A phenylalanine in a surface loop marks the binding site on the target, a DUF3828 domain-containing protein from Herbaspirillum. Acidic residues flank it, and a 76-residue helical minibinder is modelled across them.

Target sequence: MTTLHRPAPPPRPASPSASPSASPAAAPSSAHALRTGAGAVALGMLLTLSGCNNFSGEEQQQAEVVGDFYRIHLKHNAPGLPSADELKQFEPLVSRSLYNLLTRAEAADARYQAAAGPQAAPIVEGDLFTSLFEGATSFAVQSCDSEADRAACQVAFRYQQSGSDESWNDKILLVRENRQWRIDDIEFIGNDQSSQREYLTDNLSDAIQQTE

Starting binder: MYEELAELAREYRKRLKDVKNEEEFEKFLEEFEKKAKEIAEKYKDGLRFLGIGLRFFKKFLRHHFKQIMKEREAAQ

Backbone model:
């Protein structure tokens, strides 16, 4: 079996929550989600609890999907657009919309690379799924909150390598599809919560447009 | 292109502690951008595609610089 960790300086123990299995995949699939403002999806600051790893059944499923995604991402240790093999592994973890967008970006990059030749720049030149250009060496899912068919998970990341030590959080957005939780977007927070928000899906759309 | 930009980023994170004020920081950031663009220019359309990663790195540098300045002011 391949290892899930990169050869890196001794990391702080990243303790992704153990993935509990056995959650039912039932969701109110045809229920119209509350279409209240997205900022009202239970994204509130839960500052009352010291123990942050105590997940409910729904939250355990959400954290498991996010954890599986980042374990795959960090195992491949590849900047830029995911390979076809990575996309296949991501397919059960991401929404149909996000999967289609990633596939379109890969196709756009492939067409550009074929036309531009061996000195072509990649259309994405850094880690695509976290706020740090180099990516992360470890992660921990800290919390997940949900309302109806939408959820958000706070993920703490660390990059500790080559004399660097960076820590930040990003927010992973999920939707319930076919009674299962799926990653739908990433809100890049980084280490500055006051800056303008950036989203994975916007970055992917921009990259595609730049090849046209 | 990634490896060259990652090395540049690590160099500039280390040097940030030596930046003394906001005027120096703006010049520091301009120098970084210039070097990043020089790397990208070696690749076809590199300048066109540079933007996403550069934005994230600049955010990290500016945040750390603000923290350094706050710590210096508090130590007066």
């Amino acid at each position: 079996m391949t290892t899930l960790h990169r050869p890196a300086p001794p990391p702080r123990p990243a303790s992704p929550s153990a993935s509990p299995s056995a959650s039912p995949a039932a969701a109110p699939s045809s229920a119209h989600a509350l279409r209240t403002g997205a900022g009202a999806v239970a994204l509130g600051m839960l500052l009352t609890l010291s123990g942050c790893n105590n997940f409910s059944g729904e939250e355990q499923q959400q954290a498991e999907v996010v954890g599986d995604f980042y374990r795959i991402h960090l195992k491949h240790n590849a900047p830029g657009l995911p390979s076809a093999d990575e996309l296949k592994q991501f397919e059960p973890l991401v929404s149909r919309s996000l999967y289609n967008l990633l596939t379109r970006a890969e196709a756009a990059d492939a067409r550009y690379q074929a036309a531009a030749g061996p000195q072509a720049a990649p259309i994405v030149e850094g880690d695509l799924f976290t706020s740090l250009f180099e990516g992360a060496t470890s992660f921990a899912v800290q919390s997940c909150d949900s309302e109806a068919d939408r959820a958000a998970c706070q993920v703490a990341f660390r990059y500790q390598q080559s004399g660097s030590d960076e820590s930040w959080n990003d927010k992973i957005l999920l939707v319930r599809e076919n009674r299962q939780w799926r990653i739908d977007d990433i809100e890049f927070i980084g280490n500055d919560q006051s800056s303008q928000r950036e989203y994975l899906t916007d970055n992917l759309s921009d990259a595609i447009q730049q090849t046209e | 292109m990634y490896e060259e930009l990652a090395e540049l980023a690590r160099e500039y994170r280390k040097r940030l502690k030596d930046v003394k004020n906001e005027e120096e920081f703006e010049k520091f950031l301009e120098e970084f951008e210039k070097k990043a663009k020089e790397i990208a220019e070696k690749y076809k359309d590199g300048l066109r595609f540079l933007g996403i990663g550069l934005r994230f790195f600049k955010k990290f540098l500016r945040h750390h610089f603000k923290q350094i300045m706050k710590e210096r002011e508090a130590a007066q």

All structures and effects on binding here are a prediction model's estimates, presumably reasonable but never measured. Each trial mutates the parent, the best design up to that point. Residues belong to the binder unless labelled as the target's.

## Trial 1: positions 13, 44, 50 and 55

Mutating Arg13 to Lys, Lys44 to Glu, Leu50 to Lys and Arg55 to Lys is predicted to be severely damaging. In the parent, Arg13 forms salt bridges with target Glu134 and Glu166, and Arg55 with target Glu198. Lysine may reproduce these poorly, but the variant cannot be placed reliably and no single mutation can be blamed.

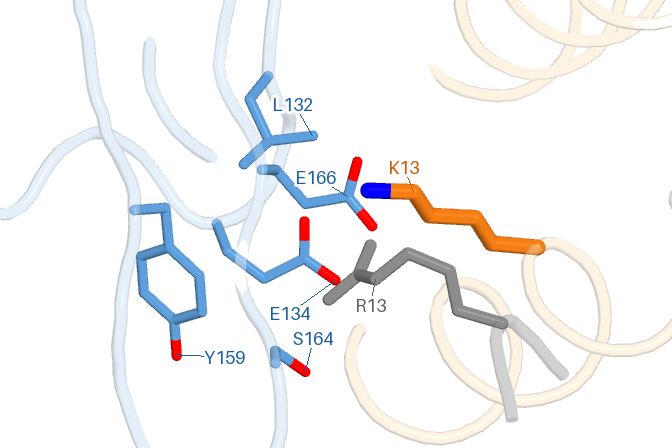
Arg13 to Lys near target Glu134, Ser164 and Glu166, with the old side chain gray, the new orange and target residues blue. Dashes in these pictures mark polar contacts in a single prediction; only those that persist from model to model count as bonds in the text.

## Trial 2: positions 9 and 45

Ala9 to Glu with Asp45 to Leu is also predicted to be severely damaging. No dependable binding geometry emerges. Leucine cannot keep the hydrogen bond from Asp45 to target Tyr112, and Glu9 may be repelled by target Glu134.

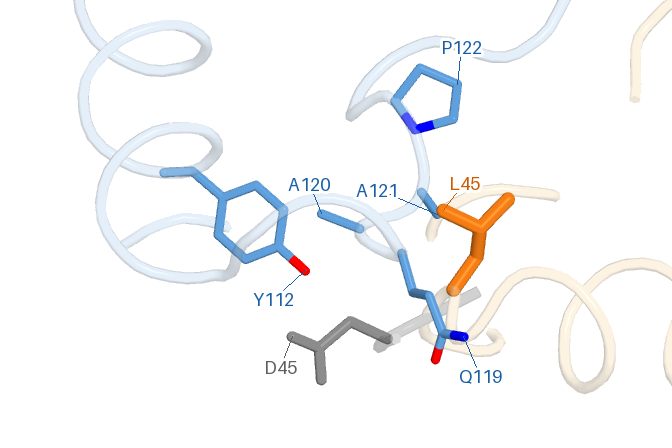
Asp45 to Leu near target Tyr112 and Ala121, with the variant laid onto the parent's pose.

## Trial 3: positions 6 and 63

Ala6 to Leu and His63 to Asp are predicted to be advantageous together and are carried forward. In helix 1, Leu6 rests against target Phe133 and Glu134, which alanine hardly reaches. In helix 3, Asp63 hydrogen-bonds to the backbone of target Asp192, while Lys66 gains a salt bridge to that residue. These additions may outweigh repulsion between the aspartates.

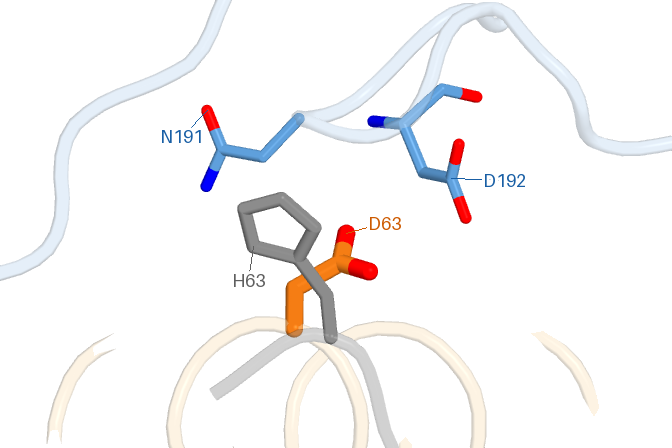
His63 to Asp beside target Asn191 and Asp192.

## Trial 4: positions 2 and 53

Tyr2 to Ser with Gly53 to Arg is predicted to be tolerated, with no clear change, so the parent stays. Ser2 trades packing against target Pro79, Gly126 and Phe133 for a hydrogen bond to target Glu125. Arg53 possibly compensates by contacting target Phe133 and bonding to the backbone of target Asp127 and Thr130.

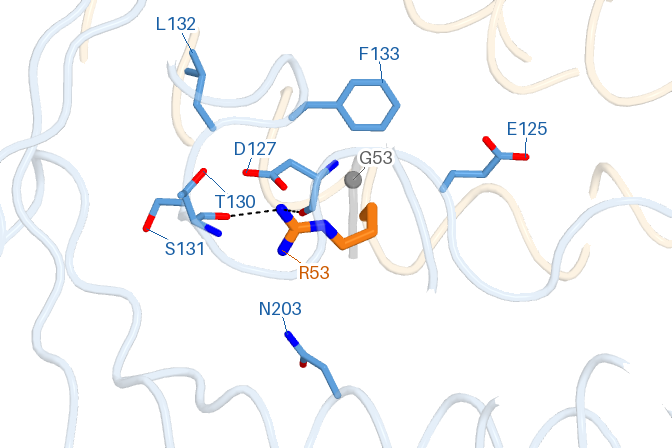
Gly53 to Arg among target Glu125, Asp127, Thr130 and Phe133.

## Trial 5: position 48

On its own, Arg48 to Tyr in helix 3 is predicted to be highly damaging. Tyrosine keeps the hydrogen bond to the backbone of target Gln210 and adds packing, although Phe49 loses contact with target Ala121. The contacts do not explain so large an effect.

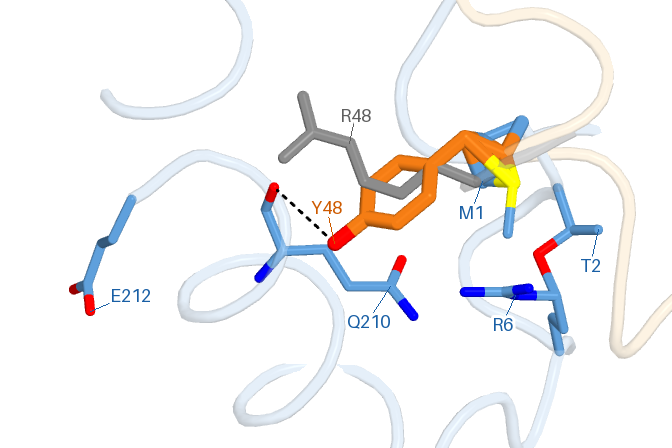
Arg48 to Tyr near target Met1, Gln210 and Glu212.

## Trial 6: positions 56 and 64

Phe56 to Lys plus His64 to Lys is predicted to be advantageous, giving a new parent. Lys56 retains packing against target Phe188 and adds hydrogen bonds to the backbone of target Asp127, Leu128 and Thr130, whose carbonyls plausibly suit its charged tip. Lys64 turns a marginal contact with target Glu166 into a salt bridge. Either mutation could supply the gain.

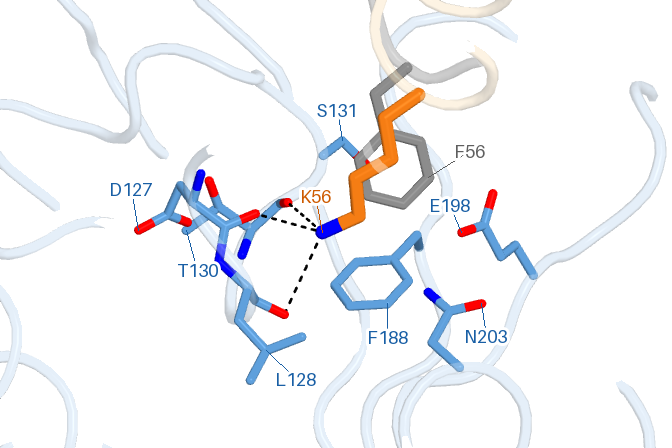
Phe56 to Lys among target Asp127, Leu128, Thr130 and Phe188.

## Trial 7: positions 13 and 60

The prediction for Arg13 to Met with Phe60 to Leu is severely damaging. Methionine still touches target Glu166 but forms neither of arginine's salt bridges. In helix 3, Leu60 keeps contact with target Leu132 but loses target Ser131 and Trp168. Lost charge pairing and lost aromatic packing may both contribute.

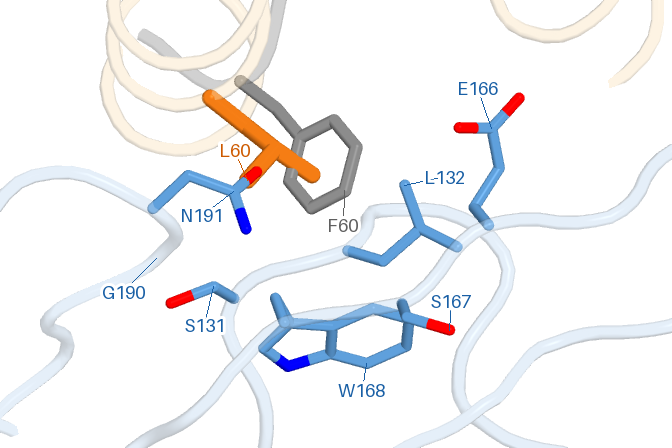
Phe60 to Leu near target Ser131, Leu132, Trp168 and Gly190.

## Trial 8: position 57

Phe57 to Asn is predicted to be advantageous and joins the parent. Both side chains lie against target Phe133 from helix 3, so the contacts leave the benefit of the smaller, polar residue unexplained.

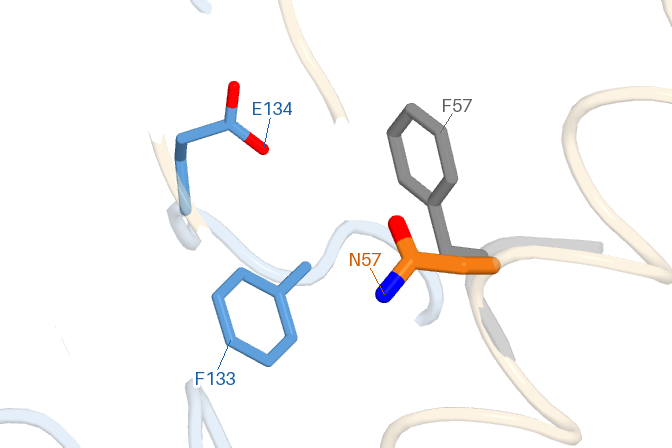
Phe57 to Asn beside target Phe133 and Glu134.

## Trial 9: positions 2, 56, 60 and 63

Together, Tyr2 to Trp, Lys56 to Tyr, Phe60 to Leu and Asp63 to Ser are predicted to be highly damaging. Trp2 preserves the old packing, but Tyr56 exchanges lysine's bonds to the target backbone for one to target Asn203. Leu60 again loses target Trp168, and Ser63 loses target Asp192. The damage may be spread across these sites.

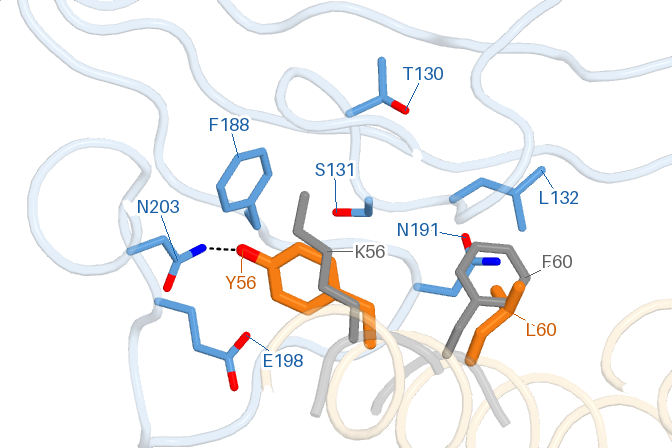
Lys56 to Tyr and Phe60 to Leu near target Leu132, Phe188 and Asn203.

## Trial 10: positions 42 and 64

Lys42 to Tyr with Lys64 to Phe is predicted to be severely damaging. Position 42 in helix 2 scarcely meets the target in either form. Phe64 forfeits the salt bridge to target Glu166, and neighbouring Asp63 loses its bonds to the target backbone, making position 64 the likelier cause.

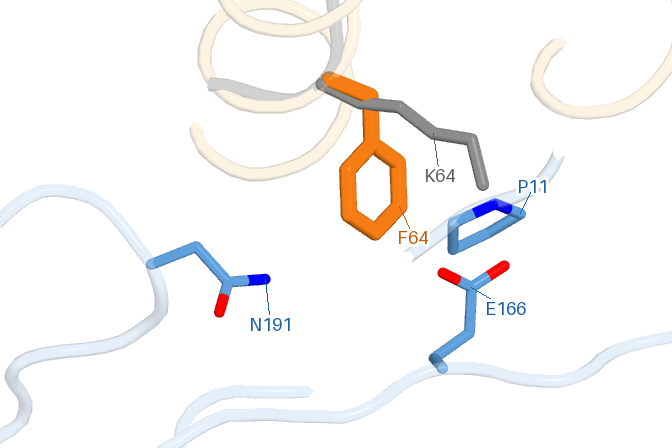
Lys64 to Phe near target Glu166 and Asn191, with the parent laid onto the new pose.

## Trial 11: positions 5, 49, 59 and 67

Leu5 to Trp, Phe49 to Tyr, Lys59 to Leu and Gln67 to Ser are predicted to be advantageous as a set, and all are kept. Trp5 offers a larger surface to the same target residues, Glu125 and Phe133. Tyr49 keeps most of the ring's packing and adds a hydrogen bond to target Thr211. Leu59 replaces hydrogen bonds with nonpolar contact to target Phe188 and Ile189, while Ser67 leaves target Asn191. Their contributions cannot be separated.

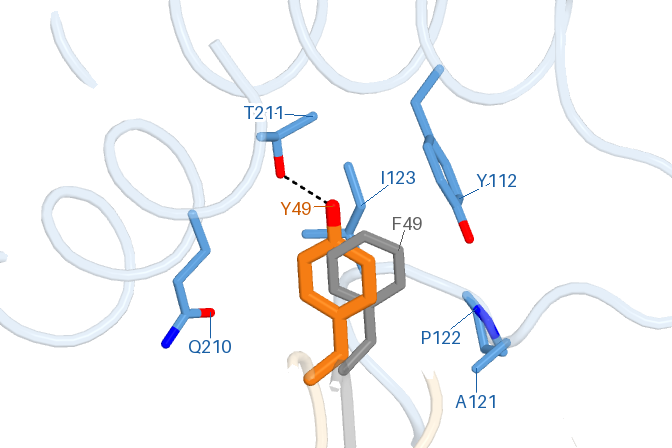
Phe49 to Tyr among target Tyr112, Pro122, Ile123 and Thr211.

## Trial 12: positions 45 and 49

Combining Asp45 to Trp with Tyr49 to Asn is predicted to be damaging. Trp45 gives up the bond to target Tyr112 and lies against target Ala121 and Glu125. Asn49 only grazes the pocket that tyrosine occupies, probably because it is too small and polar.

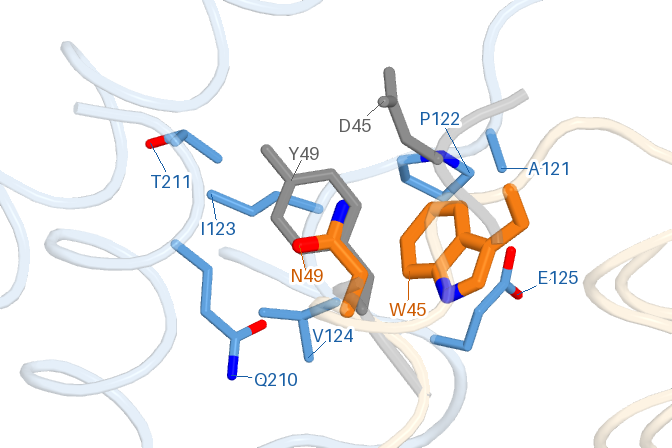
Tyr49 to Asn and Asp45 to Trp near target Ala121, Ile123, Glu125 and Gln210.

## Trial 13: positions 49 and 62

Tyr49 to Phe with Arg62 to Lys is predicted to be tolerated but neutral, leaving the parent in place. Phe49 fills the pocket without bonding to target Thr211, and Lys62 gains a hydrogen bond to target Gln196. The ring seems to matter more than its hydroxyl, although Lys62 could mask a loss.

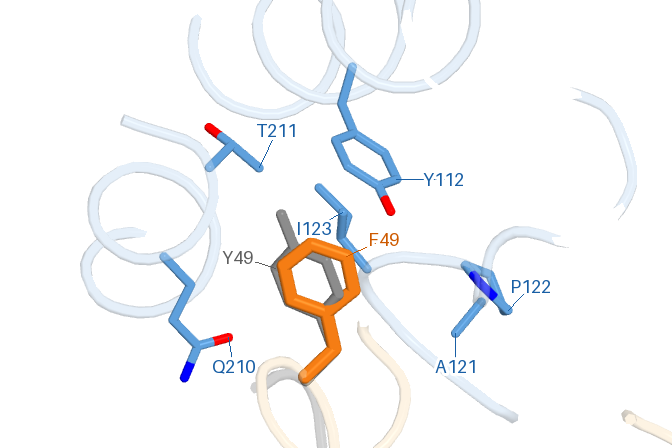
Tyr49 to Phe among target Tyr112, Ile123, Gln210 and Thr211.

## Trial 14: positions 5, 45, 49 and 66

A variant carrying Trp5 to Tyr, Asp45 to Leu, Tyr49 to Val and Lys66 to Asn is predicted to be severely damaged. Tyr5 loses target Glu125, whereas Asn66 preserves the bond to the backbone of target Gln193. Leu45 has no lasting contact and Val49 reaches only target Ala121. Both thus release target Tyr112, a plausible source of the damage.

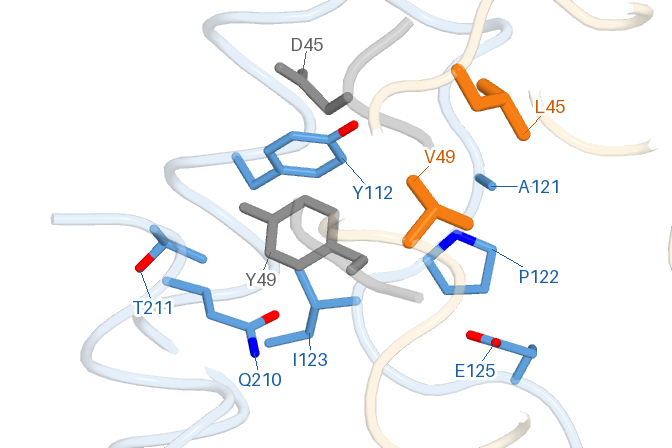
Tyr49 to Val and Asp45 to Leu near target Tyr112, Ala121 and Ile123.

## Trial 15: positions 13 and 49

Arg13 to Lys with Tyr49 to Lys is predicted to be damaging. Lys13 keeps the salt bridge to target Glu134 but not that to target Glu166, suggesting that arginine's broader head spans the pair better. Lys49 abandons the ring's packing and merely brushes target Gln210.

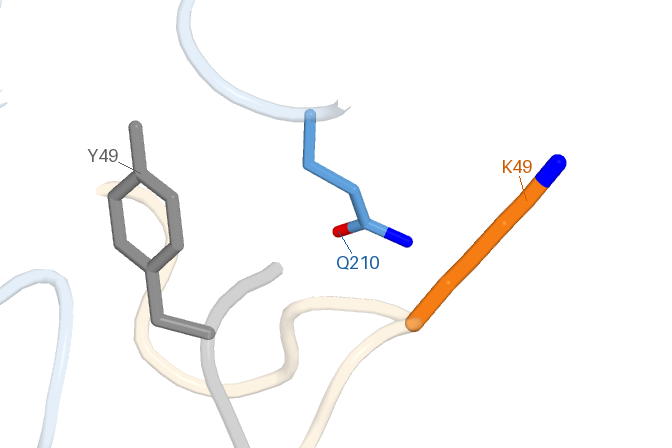
Tyr49 to Lys near target Gln210, with the parent laid onto the new pose.

## Trial 16: positions 9 and 10

In helix 1, Ala9 to Leu and Arg10 to Glu are jointly predicted to be highly damaging. Leu9 adds packing against target Phe133 and Glu134, but Glu10 loses the salt bridge to the latter. Charge reversal beside an acidic loop is a likely cause, though crowding by leucine is not excluded.

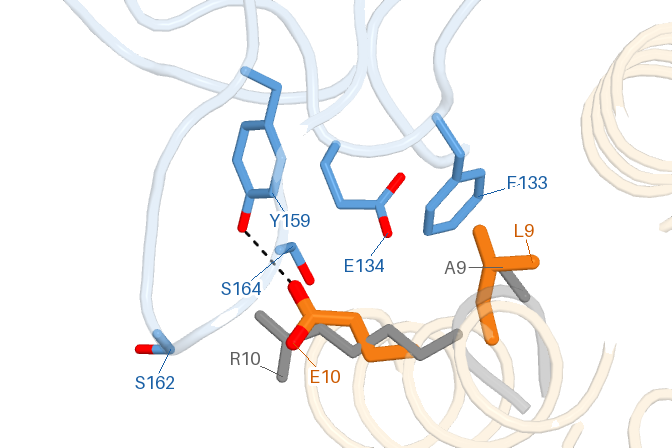
Arg10 to Glu and Ala9 to Leu near target Phe133, Glu134 and Tyr159.

## Trial 17: position 44

Lys44 to Pro is predicted to be tolerated, with no real gain, and is not adopted. This loop residue bonds through its backbone to target Gln119 and Ala121. Proline, lacking an amide hydrogen, loses the first bond but keeps the second and lies against target Gln119 and Ala120, which apparently suffices.

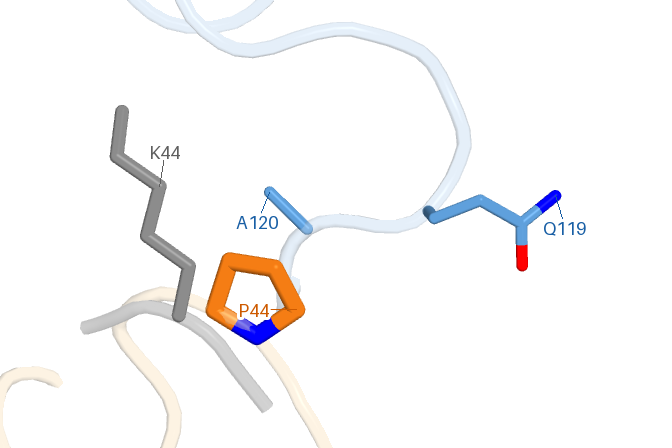
Lys44 to Pro beside target Gln119 and Ala120.

## The resulting design and the target's preferences

The best design is the trial 11 variant, which also carries the mutations of trials 3, 6 and 8. Its interface is confidently modelled, and its predicted binding is far better than that of the starting binder.

Final binder: MYEEWLELAREYRKRLKDVKNEEEFEKFLEEFEKKAKEIAEKYKDGLRYLGIGLRKNKLFLRDKFKSIMKEREAAQ

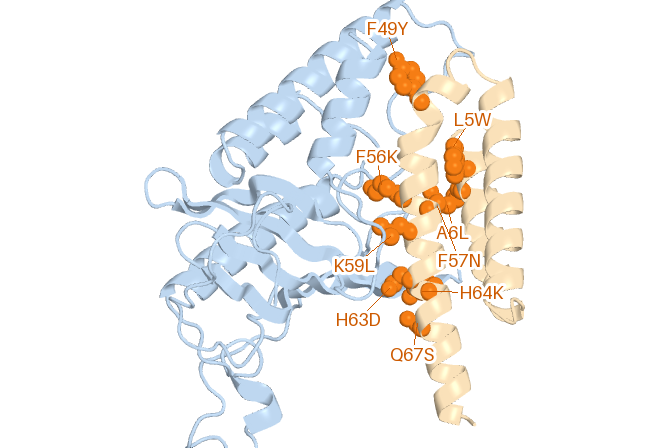
The final complex, with the target pale blue, the binder pale orange and side chains that differ from the start as orange spheres.

The predictions favor positive charge facing the target's acids: Arg10 and Arg13 at target Glu134, and Arg13 and Lys64 at target Glu166. They also favor Lys56, which reaches the target backbone between Asp127 and Thr130.

For packing, they favor an aromatic ring at position 49 against target Tyr112 and Ile123, supported by Asp45, and Phe60 against target Leu132 and Trp168. Around target Phe133, the best design places bulky Tyr2, Trp5 and Leu6, while position 57 prefers asparagine to phenylalanine.

The predictions disfavor tyrosine in place of Arg48, nonaromatic residues at 49, hydrophobic residues at 45, leucine at 60, and loss of positive charge at 10, 13, 56 or 64. Of these preferences, only those at 48 and 57 rest on single mutations; the others are inferred from combinations.